Designing a minibinder against an NlpC/P60 domain protein

The target was an NlpC/P60 domain-containing protein from unclassified Betaproteobacteria, possibly one domain of a longer chain: MVFCAMASGCSSIATQAPQTPPPEPGPTPHAATPQHTEALLQAIMALDTEYRYGGHSLANGFDCSGLVAHVFKTAWGIDLPHNARAQSDYGTRIGFEALRPGDLVFYNTLNRPYSHVGIYLGQGKFIHAPRTGARVRIESLRTRYWVRRFDGARRIYPPTERL

The starting binder was a helical miniprotein of 79 residues: DKKTFKELMKILKKMAKKVKKKKKHKDDDDDKQIKDLLKIVMPILGIIDGLPDDVKHYFLEKLLKKFKKIYKKKKKKKK

The predicted pose of the binder on its target:
Amino acid sequence: MVFCAMASGCSSIATQAPQTPPPEPGPTPHAATPQHTEALLQAIMALDTEYRYGGHSLANGFDCSGLVAHVFKTAWGIDLPHNARAQSDYGTRIGFEALRPGDLVFYNTLNRPYSHVGIYLGQGKFIHAPRTGARVRIESLRTRYWVRRFDGARRIYPPTERL
Amino acid sequence: DKKTFKELMKILKKMAKKVKKKKKHKDDDDDKQIKDLLKIVMPILGIIDGLPDDVKHYFLEKLLKKFKKIYKKKKKKKK
Repeated sequence: MVFCAMASGCSSIATQAPQTPPPEPGPTPHAATPQHTEALLQAIMALDTEYRYGGHSLANGFDCSGLVAHVFKTAWGIDLPHNARAQSDYGTRIGFEALRPGDLVFYNTLNRPYSHVGIYLGQGKFIHAPRTGARVRIESLRTRYWVRRFDGARRIYPPTERL
Repeated sequence: DKKTFKELMKILKKMAKKVKKKKKHKDDDDDKQIKDLLKIVMPILGIIDGLPDDVKHYFLEKLLKKFKKIYKKKKKKKK
């Protein structure tokens, strides 16, 4: 009767062991790969550049997808679409806990899926061109504002030039 | 390049000191930006150190130029 419930020590031994799912509410720390290090450097070089609607260069400024397109064009010579939603169709889907530096992070900032994009830098931080009147900057993806709006992540890979 | 790396580390240390000393004032967005940037750059410097010398020099010069510009901007806020 009640004694099966009170014998929770027997049944709860297995359930008590796995009580450390997320020690921090955010991604697991992972090192950047050497090839993604080039993309991270280009993202850092874009820091403090003005936001420009439709912008995609250091000289003229960036919007969110323009920053991403510039970084990967400069680092790897690839041409990503200048549109956040379209960029979400590239690469491999990455879970929040599996984020690595260089991954694309997408947000719903306009009540539309994949309406905003940035680049994960590691350490719970991402870089983005946020909006008109702002500059390219680093923000925490762990703030309430960004946690609520997180829409997924993608890992893009450099071109296969080994062969 | 040893010279470029030393100069970069000097600037990074100066910026880290300035951000720490300004802790009593309310943290402005620029101070938080600098702290976050410093945290991100340190692992990247380790990777850069393992690159071929010409590539290493290129990235170190770019980082140095970038951090000098950020440091100059931070100094202007004292006015």

The site had a helical part, including the target's Thr37, Leu40, Leu41, Ile44 and Met45, followed by a loop carrying Leu47 and Asp48. Beside it lay strands bearing Leu121, Lys125, Arg137 and Ile138. The binder's second helix spanned both parts, while its third ran along the target's helix and loop. Every structure and binding effect described here, however plausible, was computed rather than measured. Each variant was built on and compared with the baseline, the best design up to that point.

The first variant, with tyrosine in place of the binder's Leu51, was predicted to be neutral. The leucine, in a loop, had made no lasting contact with the target. Tyrosine rested against the target's Ala32, Leu40 and Pro101 and hydrogen-bonded to the backbone of Leu121, but the binder sat in a different pose. The new contacts brought no net gain, and the starting design remained the baseline.

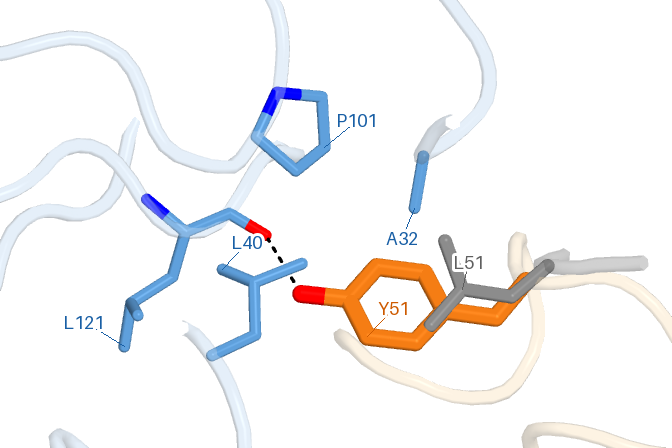
Tyrosine (orange) in place of Leu51 (gray, overlaid on the new pose), with the target's Ala32, Leu40, Pro101 and Leu121 in blue. Each close-up shows one of several predicted models, with close polar atoms joined by dashes; the text follows the consensus of the predictions, so the two can differ.

Leucine in place of Lys73, in the binder's third helix, came out far behind in the prediction. The lysine had formed a salt bridge with the target's Asp48, and the variant could not be placed reliably on the target. Leucine cannot pair with a carboxylate, so the lost charge was a likely cause.

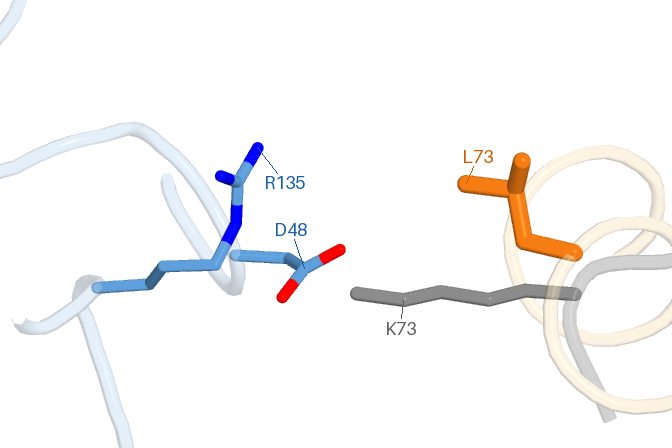
Leucine in place of Lys73, overlaid on the earlier pose near the target's Asp48 and Arg135.

Arginine in place of both Ile11 and Lys62 was predicted to be strongly deleterious. Ile11, in the binder's first helix, had no regular target partner, while Lys62, in the third, had leaned on the target's Met45. No dependable pose emerged. A charge at position 11 may have disturbed the fold, or the broader arginine tip may have fitted poorly at 62, but the effects could not be separated.

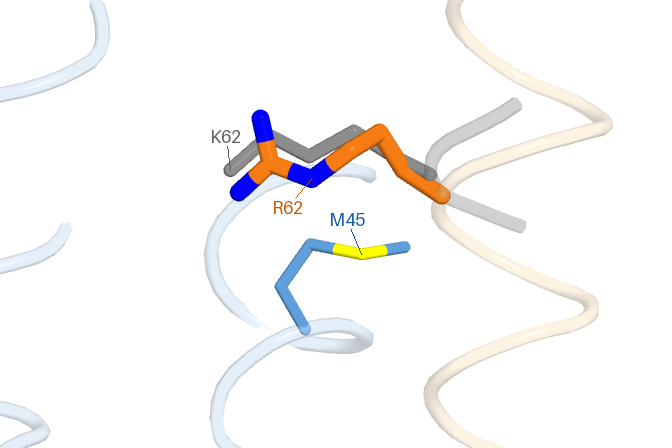
Arginine in place of Lys62, overlaid on the earlier pose beside the target's Met45.

With leucine in place of Phe59, the binder came out behind in the prediction. This third-helix ring had covered the target's Leu41, and without it the pose became uncertain. Since leucine is also hydrophobic, the result suggested that the size or flat face of the ring mattered.

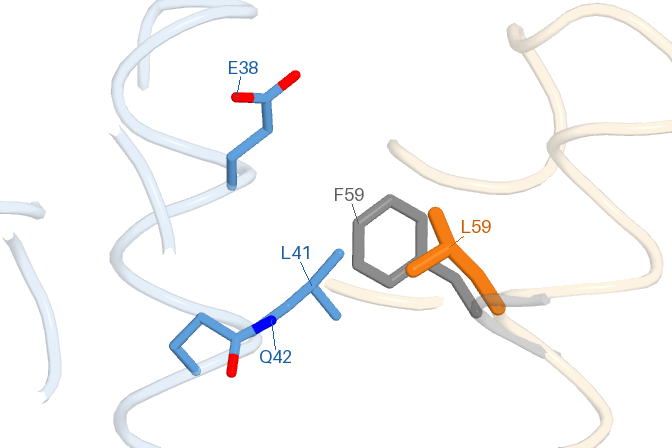
Leucine in place of Phe59, overlaid on the earlier pose near the target's Glu38, Leu41 and Gln42.

Leucine in place of Phe59 together with glutamine in place of Lys66 fell far behind in the prediction. The binder's Lys66 had lain against the target's Met45 and hydrogen-bonded to the backbone of Met45 and Leu47. The variant had no trustworthy pose. A lysine suits exposed carbonyls at the end of a helix, and the shorter, uncharged glutamine may have compounded the loss of the ring.

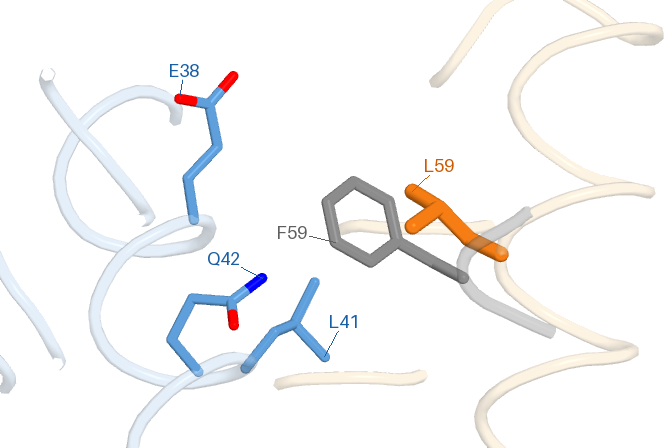
Leucine in place of Phe59 in the Gln66 variant, overlaid near the target's Glu38, Leu41 and Gln42.

Combining leucine in place of Phe59 with valine in place of Ile70 was predicted to be highly deleterious. Again the binder's position was unresolved. Ile70, in the third helix, had not consistently touched the target, so contacts did not explain why this pair fared worse than Leu59 alone. The baseline kept Phe59.

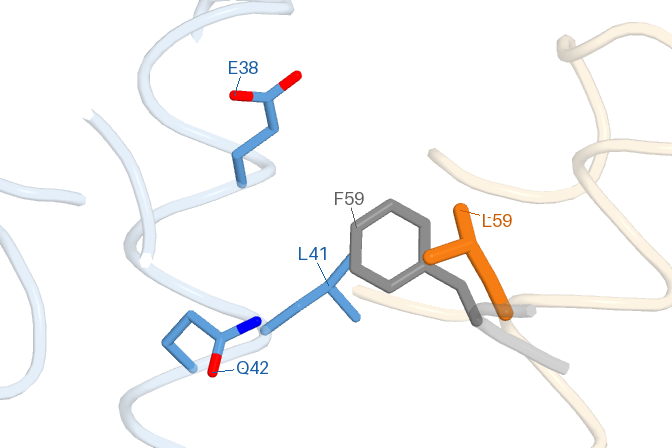
Leucine in place of Phe59 in the Val70 variant, overlaid near the target's Glu38, Leu41 and Gln42.

Methionine in place of Asp36, in the binder's second helix, came out ahead in the prediction. The aspartate had sat against the target's Lys125 and formed a salt bridge with it. Methionine gave up the charge pairing but stayed against Lys125 and also reached Ile138 and Glu139. Long charged side chains have nonpolar stems, and covering these along with an isoleucine apparently outweighed an exposed salt bridge. This variant became the baseline.

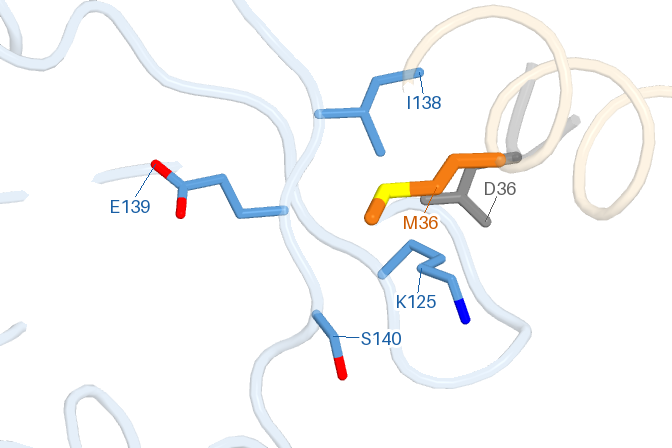
Methionine in place of Asp36, with the target's Lys125, Ile138, Glu139 and Ser140.

Glycine in place of Leu51 with proline in place of Leu63 was predicted to be very deleterious. In the new baseline, the binder's Leu51 touched the target's Pro34 and Thr37, and its Leu63 touched Leu41. The variant found no reliable pose. Glycine removes a side chain altogether and proline tends to break a helix such as the third, so either could have been responsible.

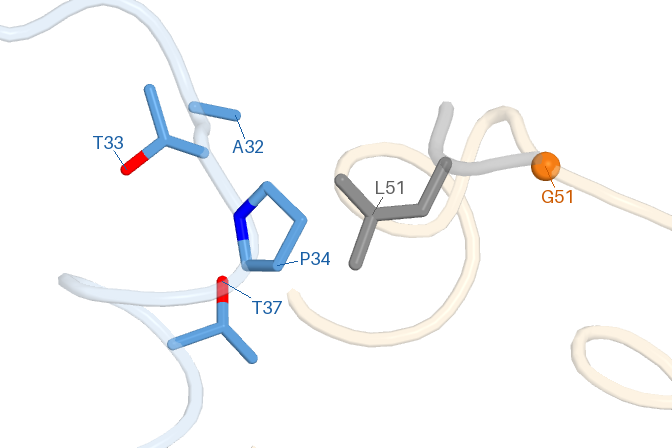
Glycine in place of Leu51, overlaid on the earlier pose near the target's Ala32, Thr33, Pro34 and Thr37.

Tyrosine in place of Leu51, now on the Met36 baseline, came out behind in the prediction. The pose shifted, with the ring again meeting the target's Ala32, Leu40 and Pro101 and bonding to the Leu121 backbone. This time leucine had contacts to lose, at Pro34 and Thr37, and the rearrangement may also have undone the benefit of Met36.

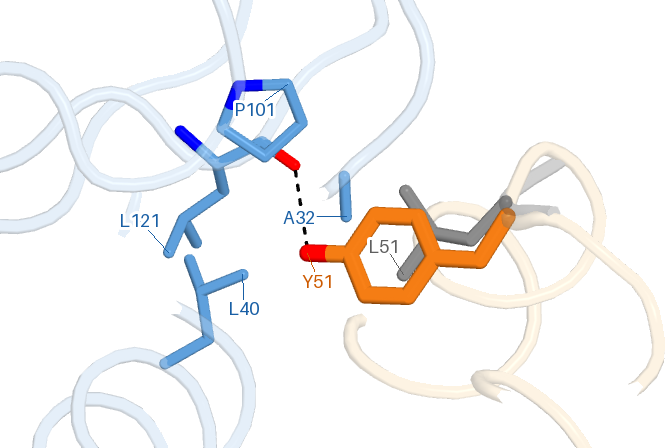
Tyrosine in place of Leu51, with the old binder overlaid, near the target's Ala32, Leu40, Pro101 and Leu121.

Glutamate in place of the binder's Gln33 was predicted to be strongly deleterious. This second-helix glutamine had lain against the target's Arg137 and Ile138 and hydrogen-bonded to the Ile138 backbone. An acid beside an arginine might look attractive, yet the pose was no longer well defined. Glutamate has nearly the same shape but cannot donate a hydrogen bond, which pointed to a need for the amide.

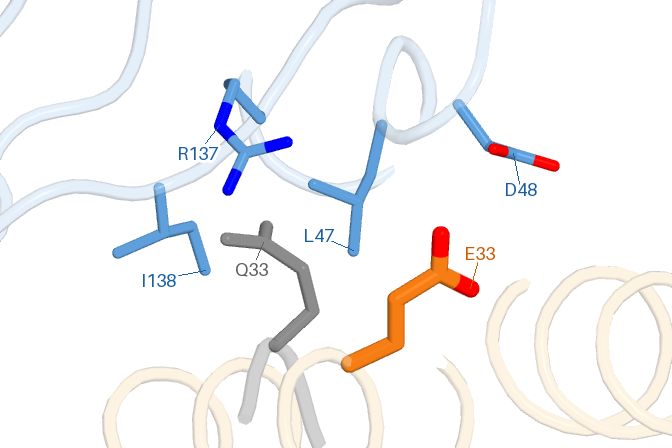
Glutamate in place of Gln33, overlaid on the earlier pose near the target's Asp48, Arg137 and Ile138.

Phenylalanine in place of Gln33 landed far behind in the prediction. It too left the binder without a clear pose. A ring could in principle stack on the target's Arg137, but it is bulkier and offers no hydrogen bond to the Ile138 backbone. Both results fitted the idea that this bond helped locate the helix, and glutamine stayed.

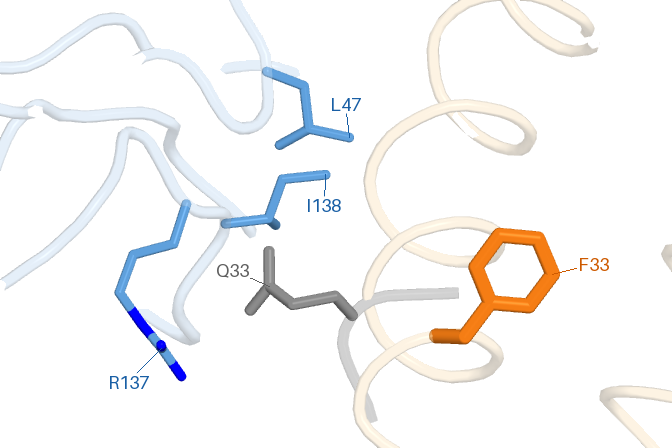
Phenylalanine in place of Gln33, overlaid on the earlier pose near the target's Leu47, Arg137 and Ile138.

Isoleucine in place of Leu12, in the binder's first helix, was predicted to be beneficial. Neither residue made sustained contact with the target, and elsewhere the binder's Leu37 and Lys66 lost touch with the target's Ile44. The contacts did not account for the gain, but Ile12 joined the baseline.

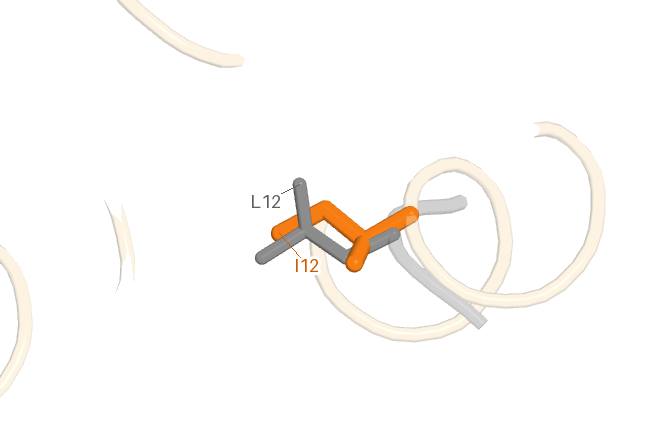
Isoleucine in place of Leu12, with no target residue near enough to be drawn.

Glutamate in place of Lys39, in the binder's second helix, came out ahead in the prediction. The lysine had only grazed the target's Gln123, whereas glutamate formed a salt bridge with Lys125. The charge pairing given up at position 36 thus returned one helical turn away, plausibly letting the binder keep both it and the methionine's packing. Glu39 was carried forward.

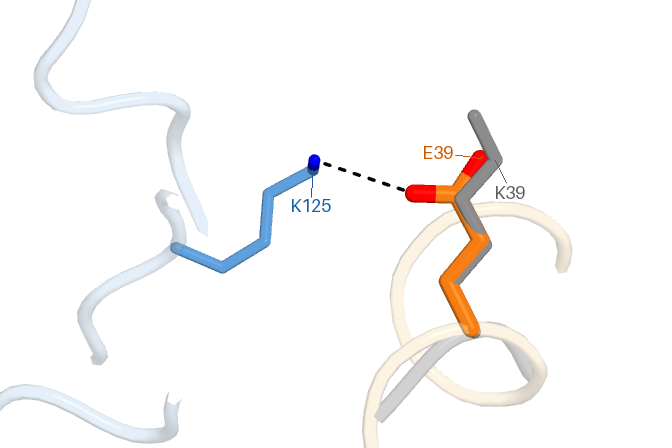
Glutamate in place of Lys39, with the target's Lys125.

On this baseline, tyrosine in place of Leu51 was predicted to be severely deleterious. The leucine had only brushed the target's Pro34 and Thr37. Tyrosine once more came with a changed pose, lying against Leu40 and Pro101 and bonding to the Leu121 backbone. As the original arrangement improved, leaving it seemed to cost more.

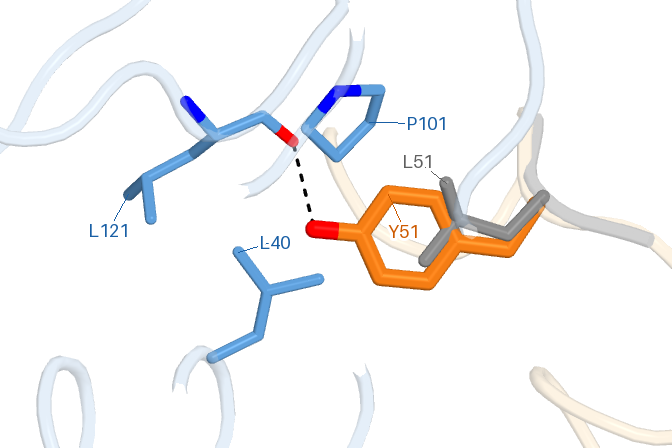
Tyrosine in place of Leu51, with the old binder overlaid, near the target's Leu40, Pro101 and Leu121.

Alanine in place of Pro43, in the binder's second helix, came out behind in the prediction. Proline had nestled against the target's Gln123, which alanine scarcely reached, and the binder's Ile40 lost contact with the target's Ile44. Alanine usually suits a helix better, but in this setting the thinner packing may have counted for more. The baseline was unchanged.

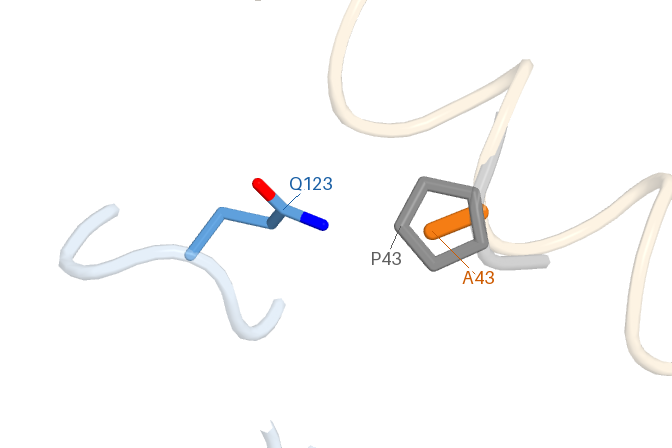
Alanine in place of Pro43, with the target's Gln123.

Alanine in place of Pro43 together with tyrosine in place of Leu51 was predicted to be beneficial. Alanine again scarcely reached the target's Gln123, and the binder's Ile40 again lost the target's Ile44. But the pose held, and tyrosine settled where leucine had made only glancing contact. It lay along the target's Ala32, Thr33, Pro34 and Thr37, hydrogen-bonding to Thr37 and to the backbone of Ala32 and Thr33. The binder's Glu39 also gained a backbone hydrogen bond with Gln123, and its Lys66 regained the target's Ile44.

Each replacement alone had been deleterious in the prediction on this same baseline, so the gain belonged to the pair. Removing the proline may have let the helix adjust enough to seat the tyrosine without moving the whole binder. Both were kept.

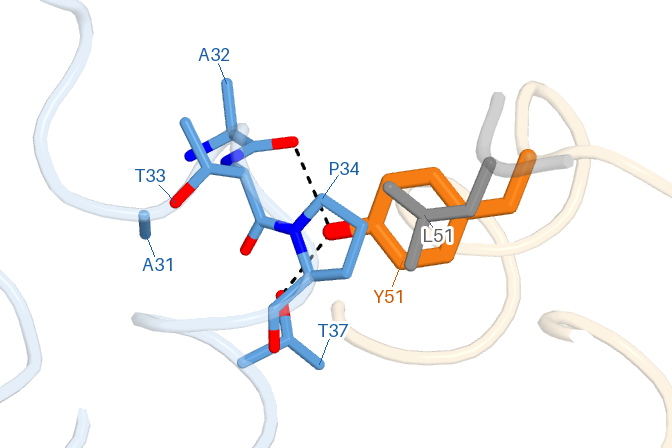
Tyrosine in place of Leu51 in the Ala43 variant, with the target's Ala32, Thr33, Pro34 and Thr37.

Arginine in place of Lys32 along with tyrosine in place of Lys74 came out ahead in the prediction. Neither position, in the binder's second and third helices respectively, held a persistent target contact before or after. Elsewhere, the binder's Leu63 gained packing against the target's Ile44, and its Lys73 against Asp48. The effect was probably indirect and could not be assigned to either replacement. Both were retained.

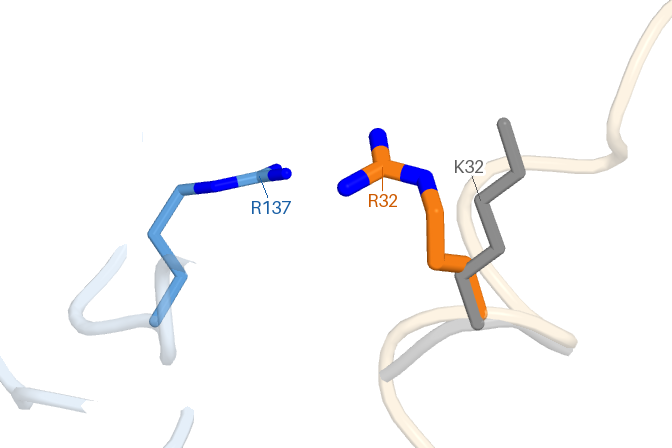
Arginine in place of Lys32, with the target's Arg137.

That variant was the best overall, far ahead of the starting design in the prediction and with a confidently modelled interface. It carried Ile12, Arg32, Met36, Glu39, Ala43, Tyr51 and Tyr74.

Its sequence was: DKKTFKELMKIIKKMAKKVKKKKKHKDDDDDRQIKMLLEIVMAILGIIDGYPDDVKHYFLEKLLKKFKKIYKKYKKKKK

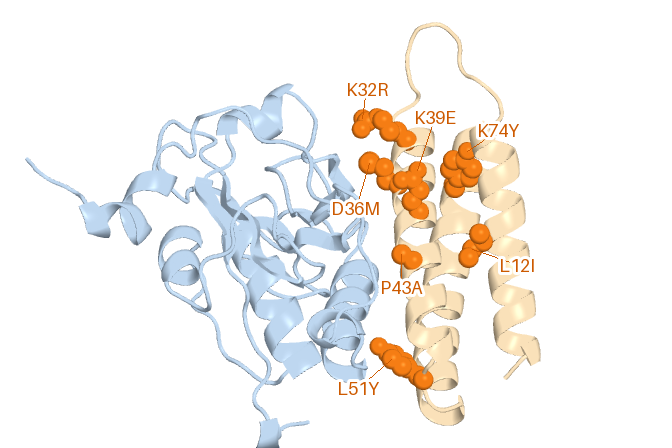
The final complex, with the target pale blue, the binder pale orange and side chains that differ from the start as orange spheres.

Along the target's helix, the predictions favored a hydrophobic binder surface. The binder's Phe59 covered the target's Pro34, Thr37, Glu38 and Leu41, supported by Tyr58 and Leu63 on Leu41. Beside the target's Ala32 to Thr37, they favored a tyrosine at binder position 51 for both packing and hydrogen bonding, but only with alanine at 43. On the strands, they favored glutamine at binder position 33 for the Ile138 backbone, methionine at 36 across Lys125 and Ile138, and glutamate at 39 to pair with Lys125. The binder's Leu37 and Ile40, never varied, supplied further nonpolar packing there. At the target's loop, lysine at binder position 73 was preferred opposite Asp48, and Lys66 held the backbone of Met45 and Leu47, though it was never replaced alone.

The predictions argued against shrinking the binder's ring at 59, removing the charge at 73, putting an acid or an aromatic ring at 33, or introducing either Ala43 or Tyr51 without the other.